# Designing a minibinder against a Streptomyces SsgA family regulator

The starting design was a 64-residue, three-helix minibinder set against an SsgA family sporulation and cell division regulator from Streptomyces.

Target: MRPRPAHRRMTSVISTPKGGDRMGTQESGNERGRTAGGFRPVHRMRVRRLFTESGPAWQTCSLRYDPDAPYSVLVALHQLWRAPVRWELSRDLLAQAAHGPRGAGTYRIWPSRRSFASSRPRLYFSFQTPAELVTFEADRAEVLNWLDGTFARVPRGTESDRLDWDTLEGKLLGRP

Starting design: MEDPEERAERIAREVIEILSRIFQRHDFSREEIRSIVIDVLEIMAALGLPGAGLKFLKFLLYGR

This is the structural model for those sequences.
């Protein structure tokens, strides 16, 4: 098998978006129906932030996956009066969290236990910031359906094929 | 309090500097370099460093 796609050499370098956000910050990735479609680089969803002084509060959360940074998911919790807070997660740990608590360092992700009646399963996220511990609740299917799209785009075990190793190695070795 | 974006950039630059120094002072094979870089990316993501792994890749690939 020769996974030396020309795509590796051209795509990761030619696209040079500037700034923190991609040009898809206004990307409307919130497809209705939650159907298993293709890969969406950005998914926006409503989450319920827990343990605030005013009780639970709904906020917008975005999930972003860049195939050229294939190991990570960027989670952003958008706030009304402040800049969004962003966290980098392991894509694999996020996928594993559907089956039991996962997490290290500054975050933990865990599934709801069983549900009664028509309760929808949840995923809980806890993130430590310098100021506080942020905890929120997301719809499990919404997260996992989006995440499945990332694995369809970049299958497990193929992540390293996405990296422009010639450029990375050259920079780290001090080559022009 | 502290700007998370600035913290991520600072961490990313420090990691790049450390790896560059190590790789340039020691004779690692290409396979060893790739393995170490992958491990570092996985560790940064697993620790929840605020976007440092993403900035690491951005800085190396785009030079900024």
């Amino acid at each position: 098998m020769r996974p030396r796609p020309a795509h590796r050499r051209m795509t990761s370098v030619i696209s040079t978006p500037k700034g923190g956000d991609r040009m898809g910050t206004q990307e409307s990735g919130n497809e209705r129906g939650r159907t298993a479609g293709g890969f969406r680089p950005v998914h926006r969803m409503r989450v319920r932030r827990l343990f605030t002084e005013s009780g639970p509060a709904w906020q917008t959360c975005s999930l972003r996956y860049d195939p050229d940074a294939p190991y990570s998911v960027l989670v952003a919790l958008h706030q009304l009066w402040r800049a969004p807070v962003r966290w980098e997660l392991s894509r694999d740990l996020l996928a594993q969290a559907a089956h039991g608590p996962r997490g290290a360092g500054t975050y933990r992700i865990w599934p709801s236990r069983r549900s009664f009646a028509s309760s929808r399963p949840r995923l809980y996220f806890s993130f430590q910031t310098p100021a506080e511990l942020v905890t929120f609740e997301a719809d499990r299917a919404e997260v996992l359906n989006w995440l499945d799209g990332t694995f369809a785009r970049v299958p497990r075990g193929t992540e390293s094929d996405r990296l422009d190793w010639d450029t990375l190695e050259g920079k780290l070795l001090g080559r022009p | 309090m502290e700007d998370p974006e600035e913290r991520a950039e600072r961490i990313a630059r420090e990691v790049i500097e450390i790896l560059s120094r190590i790789f340039q002072r020691h004779d690692f094979s290409r396979e060893e370099i790739r393995s170490i870089v992958i491990d570092v990316l996985e560790i940064m993501a697993a620790l929840g460093l605020p976007g440092a792994g993403l900035k690491f890749l951005k800085f190396l690939l785009y030079g900024r």

All structures and outcomes were computed, not measured, and each effect came from comparing predicted interfaces.

All three binder helices met the target's C-terminal region. F23, Q24, I33 and L60 gathered around target L172 and L173, V37 and I38 lay against target W165, and R30 and R34 formed salt bridges with its acidic residues. Further along, the end of helix 2 and the start of helix 3 reached target Y71, E88, S90 and T106.

Each round altered the template, meaning the best design so far. Substitutions always refer to the binder.

Round 1. A45Y replaced a helix 2 alanine that rested on target E88 and S90 and hydrogen-bonded through its backbone to S90 and Y107. Compared with the template, it was predicted to reduce affinity. The tyrosine lay against target S72 and E88 without those hydrogen bonds, and binder L41 and E42 left target Y71. The ring may have disturbed a close fit without offering enough in return.

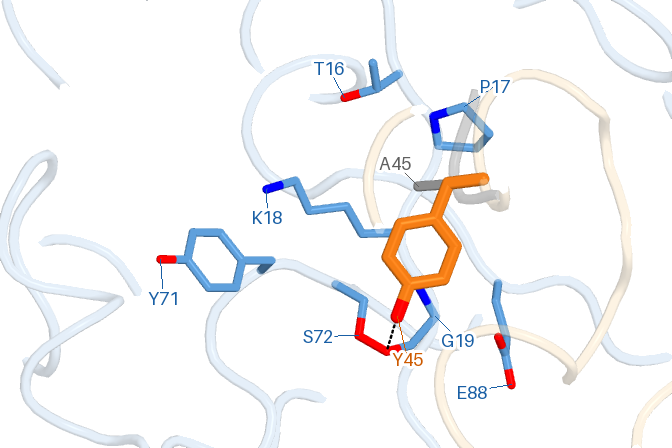
A45Y near target Y71, S72 and E88, with the old side chain gray, the new one orange and target residues blue. Here and below, any dashes link polar atoms that lie close in one sampled model; the discussion ignores those that don't recur across predictions.

Round 2. L57F changed a helix 3 leucine nestled against target A69, L163 and L168. The variant was predicted to bind far less avidly than the template. Phenylalanine found no stable contact, and binder L60 and L61 lost target K171 and T167, respectively. Both side chains are hydrophobic, so the likely problem was shape: a rigid ring fitted poorly where a branched chain had sat.

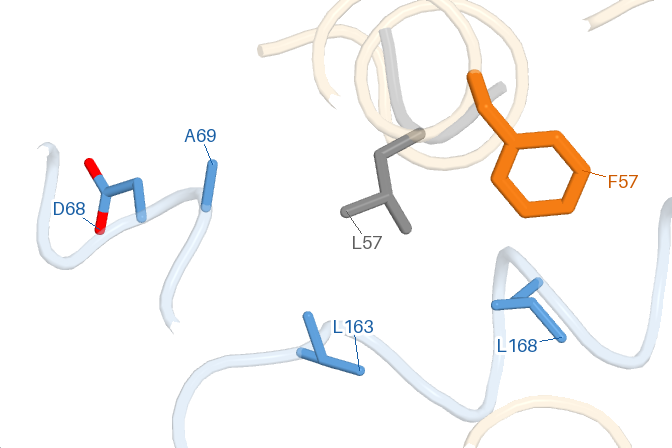
L57F with target D68, A69, L163 and L168.

Round 3. Q24M, R34V and G51K came together. Q24 had hydrogen-bonded to the backbone of target L172 and touched L173, R34 had lain on W165 and paired with E169, and G51 had grazed E88. The predicted result was a large setback, with no reliable placement of the binder. Methionine and valine cannot reproduce those polar interactions, but the loss could not be assigned to one substitution.

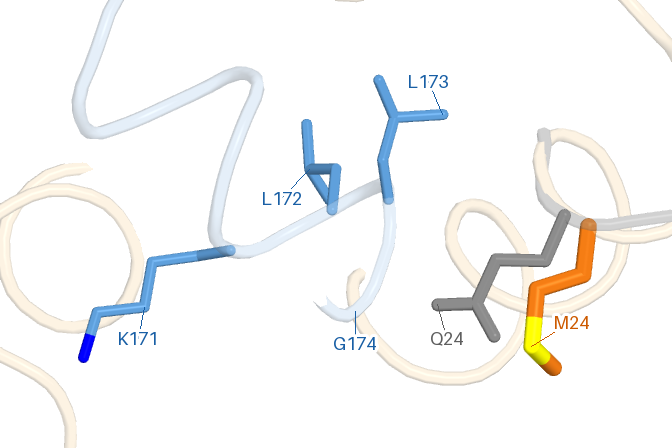
Q24M near target K171, L172, L173 and G174, with the variant laid onto the earlier design's pose.

Round 4. F23I, L49E and A52R altered a ring lying on target L172, a loop leucine skimming E88, and an alanine whose backbone hydrogen-bonded to E88. Together they were predicted to reduce affinity sharply. I23 kept its contact, E49 only brushed target R86, W87, E88 and T106, and R52 held nothing consistently. Binder I33 and L60 lost target L173 and L172, although S20 and Q24 gained hydrogen bonds. Placing an acid near target E88 may have contributed.

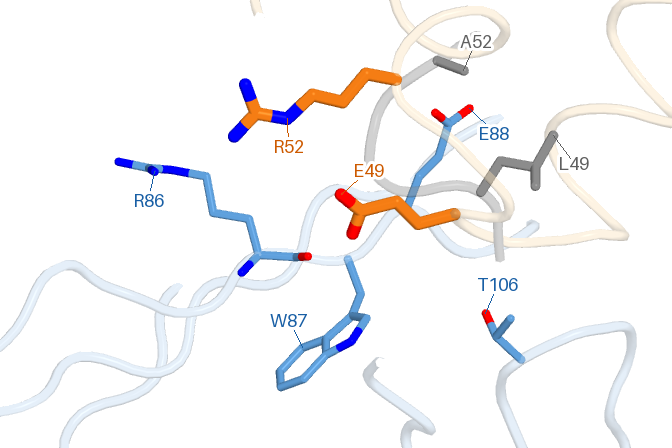
L49E and A52R with target R86, W87, E88 and T106.

Round 5. K58L replaced a helix 3 lysine that had no lasting contact with the target. The variant was expected to bind about as well as the template. Leucine was equally unengaged, which probably explains why removing the charge mattered little in this pose.

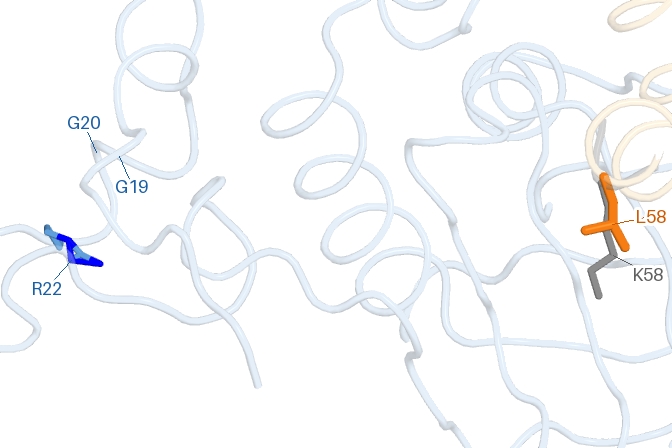
K58L with target G19, G20 and R22.

Round 6. L49R changed only the loop leucine that skimmed target E88. In the prediction this was a neutral change. Arginine merely brushed target E88 and T106, while the backbone of binder L54 gained a hydrogen bond to E88. No salt bridge formed, a reminder that opposite charges also need suitable geometry to pair.

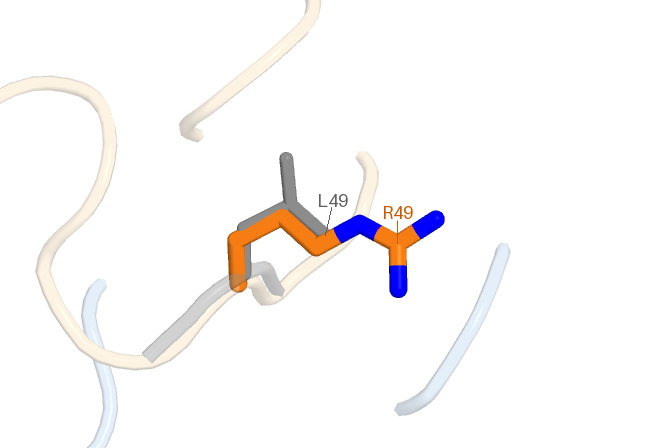
L49R, with no target residue close enough to be drawn.

Round 7. I16E, F23E and I33F changed three hydrophobic residues: I16 had grazed target L172, F23 had rested on it, and I33 had touched L173. The combination was predicted to weaken binding greatly, and the binder had no dependable pose. Two acids beside a leucine patch could be costly to bury, and the new ring could have crowded it, but these effects were not separated.

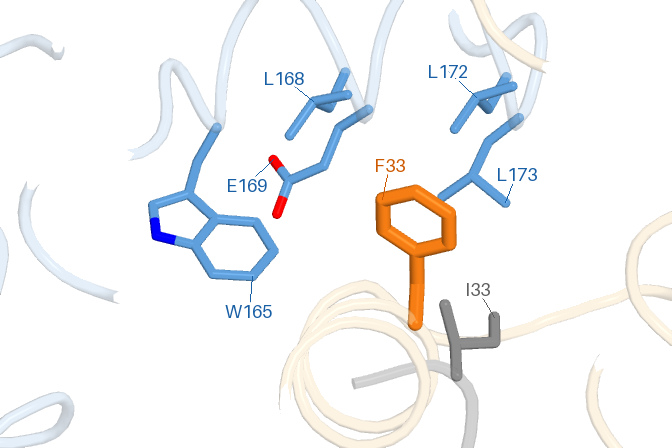
I33F with target W165, L168, E169, L172 and L173.

Round 8. L47F replaced a leucine at the end of helix 2 that held target T106 through backbone hydrogen bonds. The variant was predicted to bind with much the same strength as the template. Those bonds survived, the ring touched target A104, and binder L61 reached target D164. The main chain probably did the useful work here, leaving some freedom in the side chain.

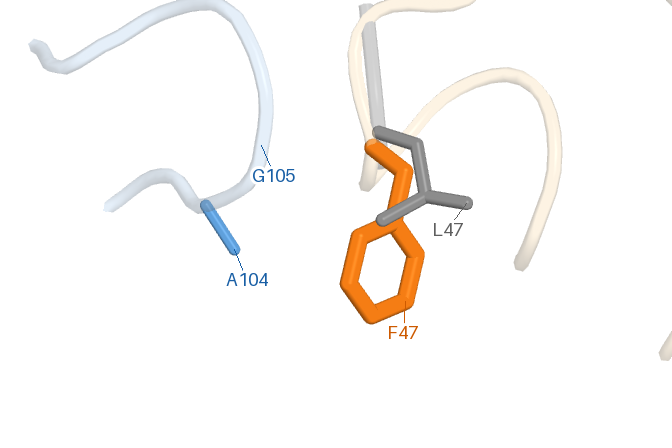
L47F beside target A104 and G105.

Round 9. A45F returned to the alanine on target E88 and S90, with its backbone bonds to S90 and Y107. The computed outcome was neutral. The binder shifted, and F45, L54 and L57 took over from L41 and E42 on target Y71. New packing apparently offset the lost hydrogen bonds. Bulk alone therefore did not explain round 1, though the contacts left unclear why tyrosine fared worse.

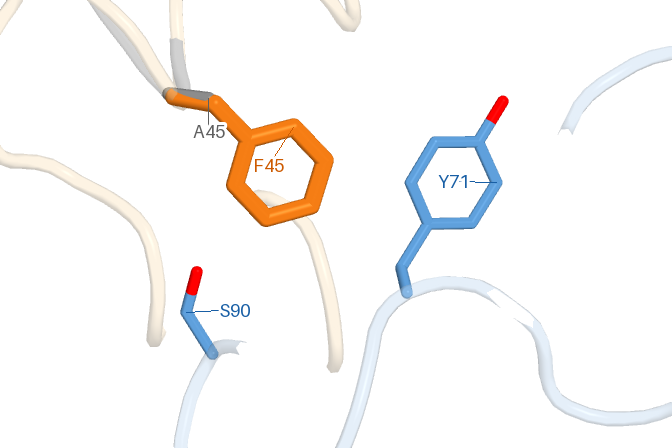
A45F with target Y71 and S90, with the old binder laid onto the new pose.

Round 10. R30M, L47K and K55P were combined. R30 had formed salt bridges with target D166 and E169, L47 had backbone bonds to T106, and K55 had no regular partner. Predicted affinity fell steeply relative to the template, and no trustworthy pose emerged. Losing the charge pairs was one plausible cause. Another was proline, which lacks a backbone amide hydrogen and could have distorted helix 3.

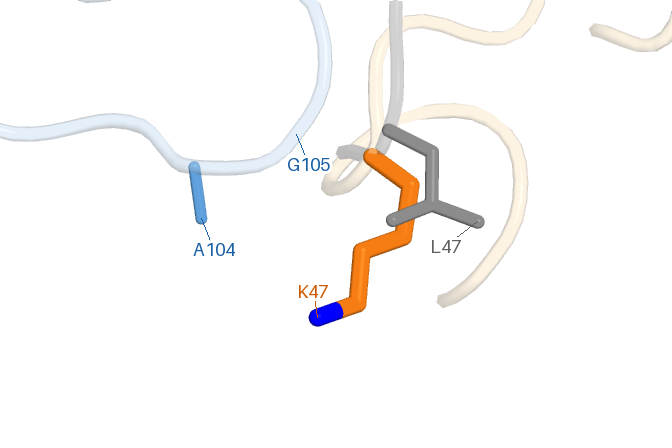
L47K beside target A104 and G105.

Round 11. L61E changed a leucine late in helix 3 that leaned on target T167 and L168. The variant was expected to bind about as avidly as the template. Glutamate only skirted target D164, T167 and L168, while binder L49 gained a backbone hydrogen bond with target E88. Position 61 probably lay near the rim, where a charge could stay in water.

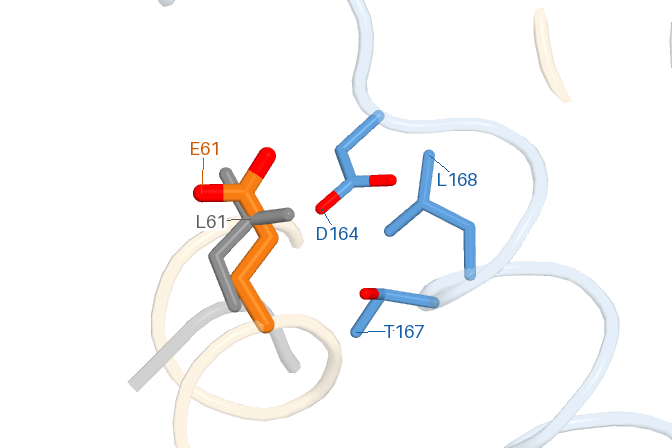
L61E with target D164, T167 and L168.

Round 12. G51D added a side chain early in helix 3, where glycine had scarcely reached target E88. The prediction was an improvement, and this variant became the template. The binder shifted, and D51 lay against target Y107 and hydrogen-bonded to it. Binder P4, P50 and L54 gained target G105, S90 and Y71, respectively, while L41 and E42 left Y71 and A45 left S90. The short acid probably anchored the new arrangement, and aspartate also suits a helix's first turn.

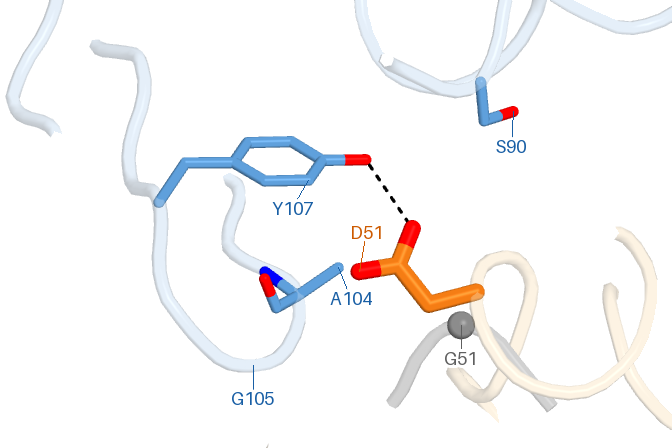
G51D with target S90, A104, G105 and Y107, with the old binder laid onto the new pose.

Round 13. R34L replaced the helix 2 arginine that lay on target W165 and formed a salt bridge with E169. Compared with the new template, it was predicted to reduce affinity greatly. Leucine kept W165 but lost E169, and the distant bond from binder D51 to target Y107 also disappeared. Arginine's length and charge seemed to suit this mixed aromatic and acidic surface, a reading consistent with round 3.

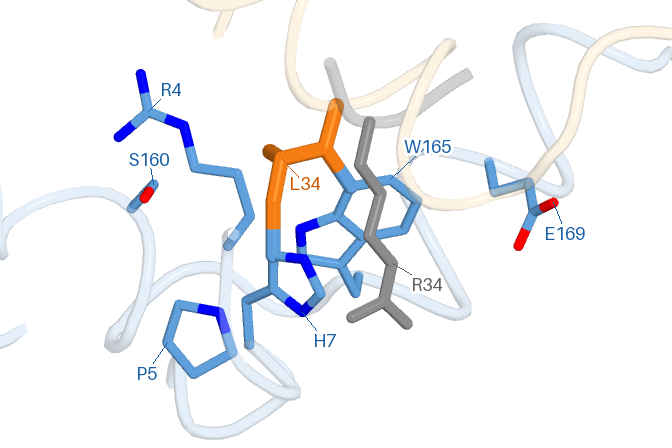
R34L with target S160, W165 and E169.

Round 14. L54A shortened a helix 3 leucine now seated on target Y71 and S72. The variant was predicted to bind less avidly than the template. Alanine hardly reached target A69 and E88, and the binder shifted. Its I38, L41 and E42 moved onto target Y71, while P4, P50 and D51 lost contacts gained in round 12. Leucine's bulk probably supported that newer pose.

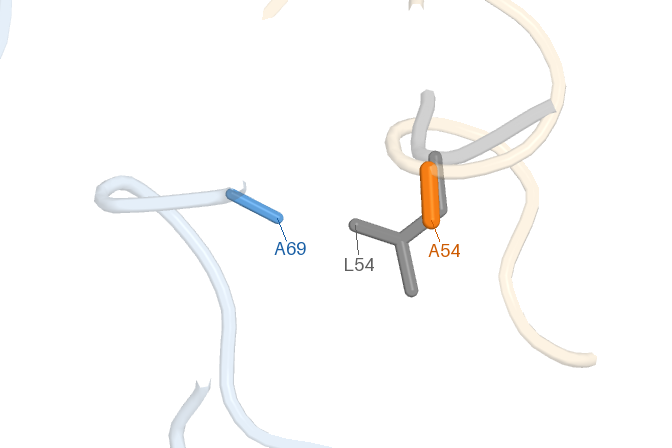
L54A near target A69, with the old binder laid onto the new pose.

Round 15. H26N changed a histidine in the loop after helix 1 that had no persistent target partner. The predicted effect was neutral. Asparagine found no partner either, and the loss of a backbone bond from binder L60 to target K171 made little difference. This position probably lay outside the working interface.

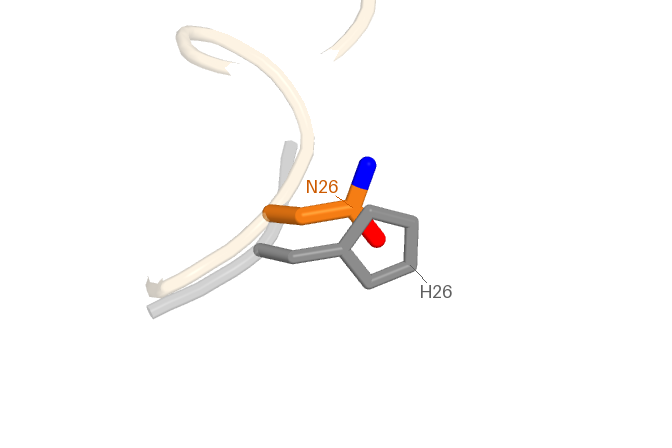
H26N, with no target residue near enough to be shown.

Round 16. F23V, P50E and F59I came together. F23 had rested on target L172, P50 had touched S90 and A104, and F59 had been unengaged. The set was predicted to enhance affinity and became the template. V23 met target L173, E50 lay against S90 and L93, and I59 grazed K171. Binder S20 gained a hydrogen bond to the backbone of target L172, D51 switched its bond from Y107 to the backbone of G105, and L57 left L163 and L168. A smaller residue at 23 may have let S20 approach, as in round 4, but no substitution could be credited alone.

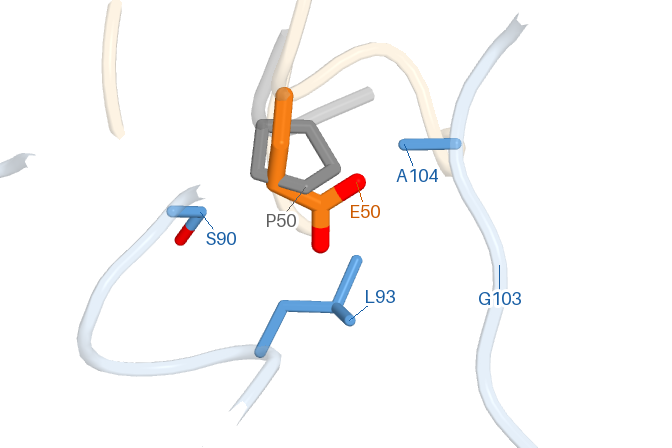
P50E with target S90, L93, G103 and A104.

This last variant was the best overall, carrying F23V, P50E, G51D and F59I. It had a confidently modelled interface and was predicted to bind far better than the starting design.

Final design: MEDPEERAERIAREVIEILSRIVQRHDFSREEIRSIVIDVLEIMAALGLEDAGLKFLKILLYGR

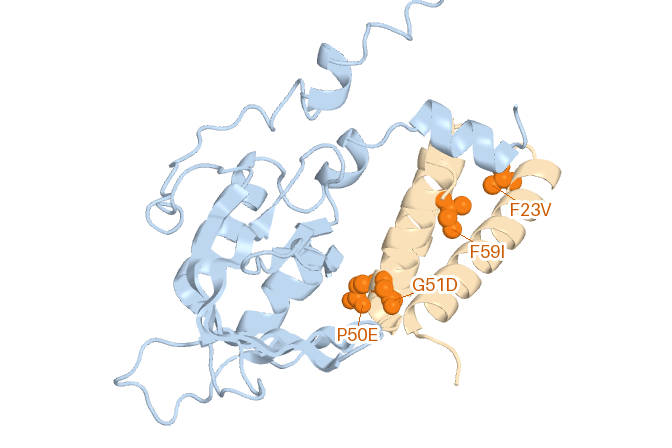
The whole final complex, with the target pale blue, the binder pale orange and the side chains that differ from the start as orange spheres.

Against this target, the predictions favored hydrophobic binder residues at 23, 33, 37, 38 and 60, covering target W165, L168, L172 and L173. Beside them, S20 and Q24 hydrogen-bonded to the backbone of target L172, and R30 paired with target D166 and E169. Arginine was strongly preferred to leucine at 34, although it retained only its W165 contact in the final model.

On the neighboring surface, the predictions favored aspartate at binder 51, near target G105 and Y107, and leucines at 54 and 57 against target Y71. Binder K58, dispensable in the starting pose, ended up paired with target E88. Positions 26, 47, 49 and 61 tolerated the single substitutions tried.

The changes to avoid were tyrosine at 45, alanine at 54, phenylalanine at 57 and leucine at 34. With less certainty, since the evidence came from combined substitutions, the predictions also argued against acids facing target L172, removal of binder Q24 or R30, and proline at 55.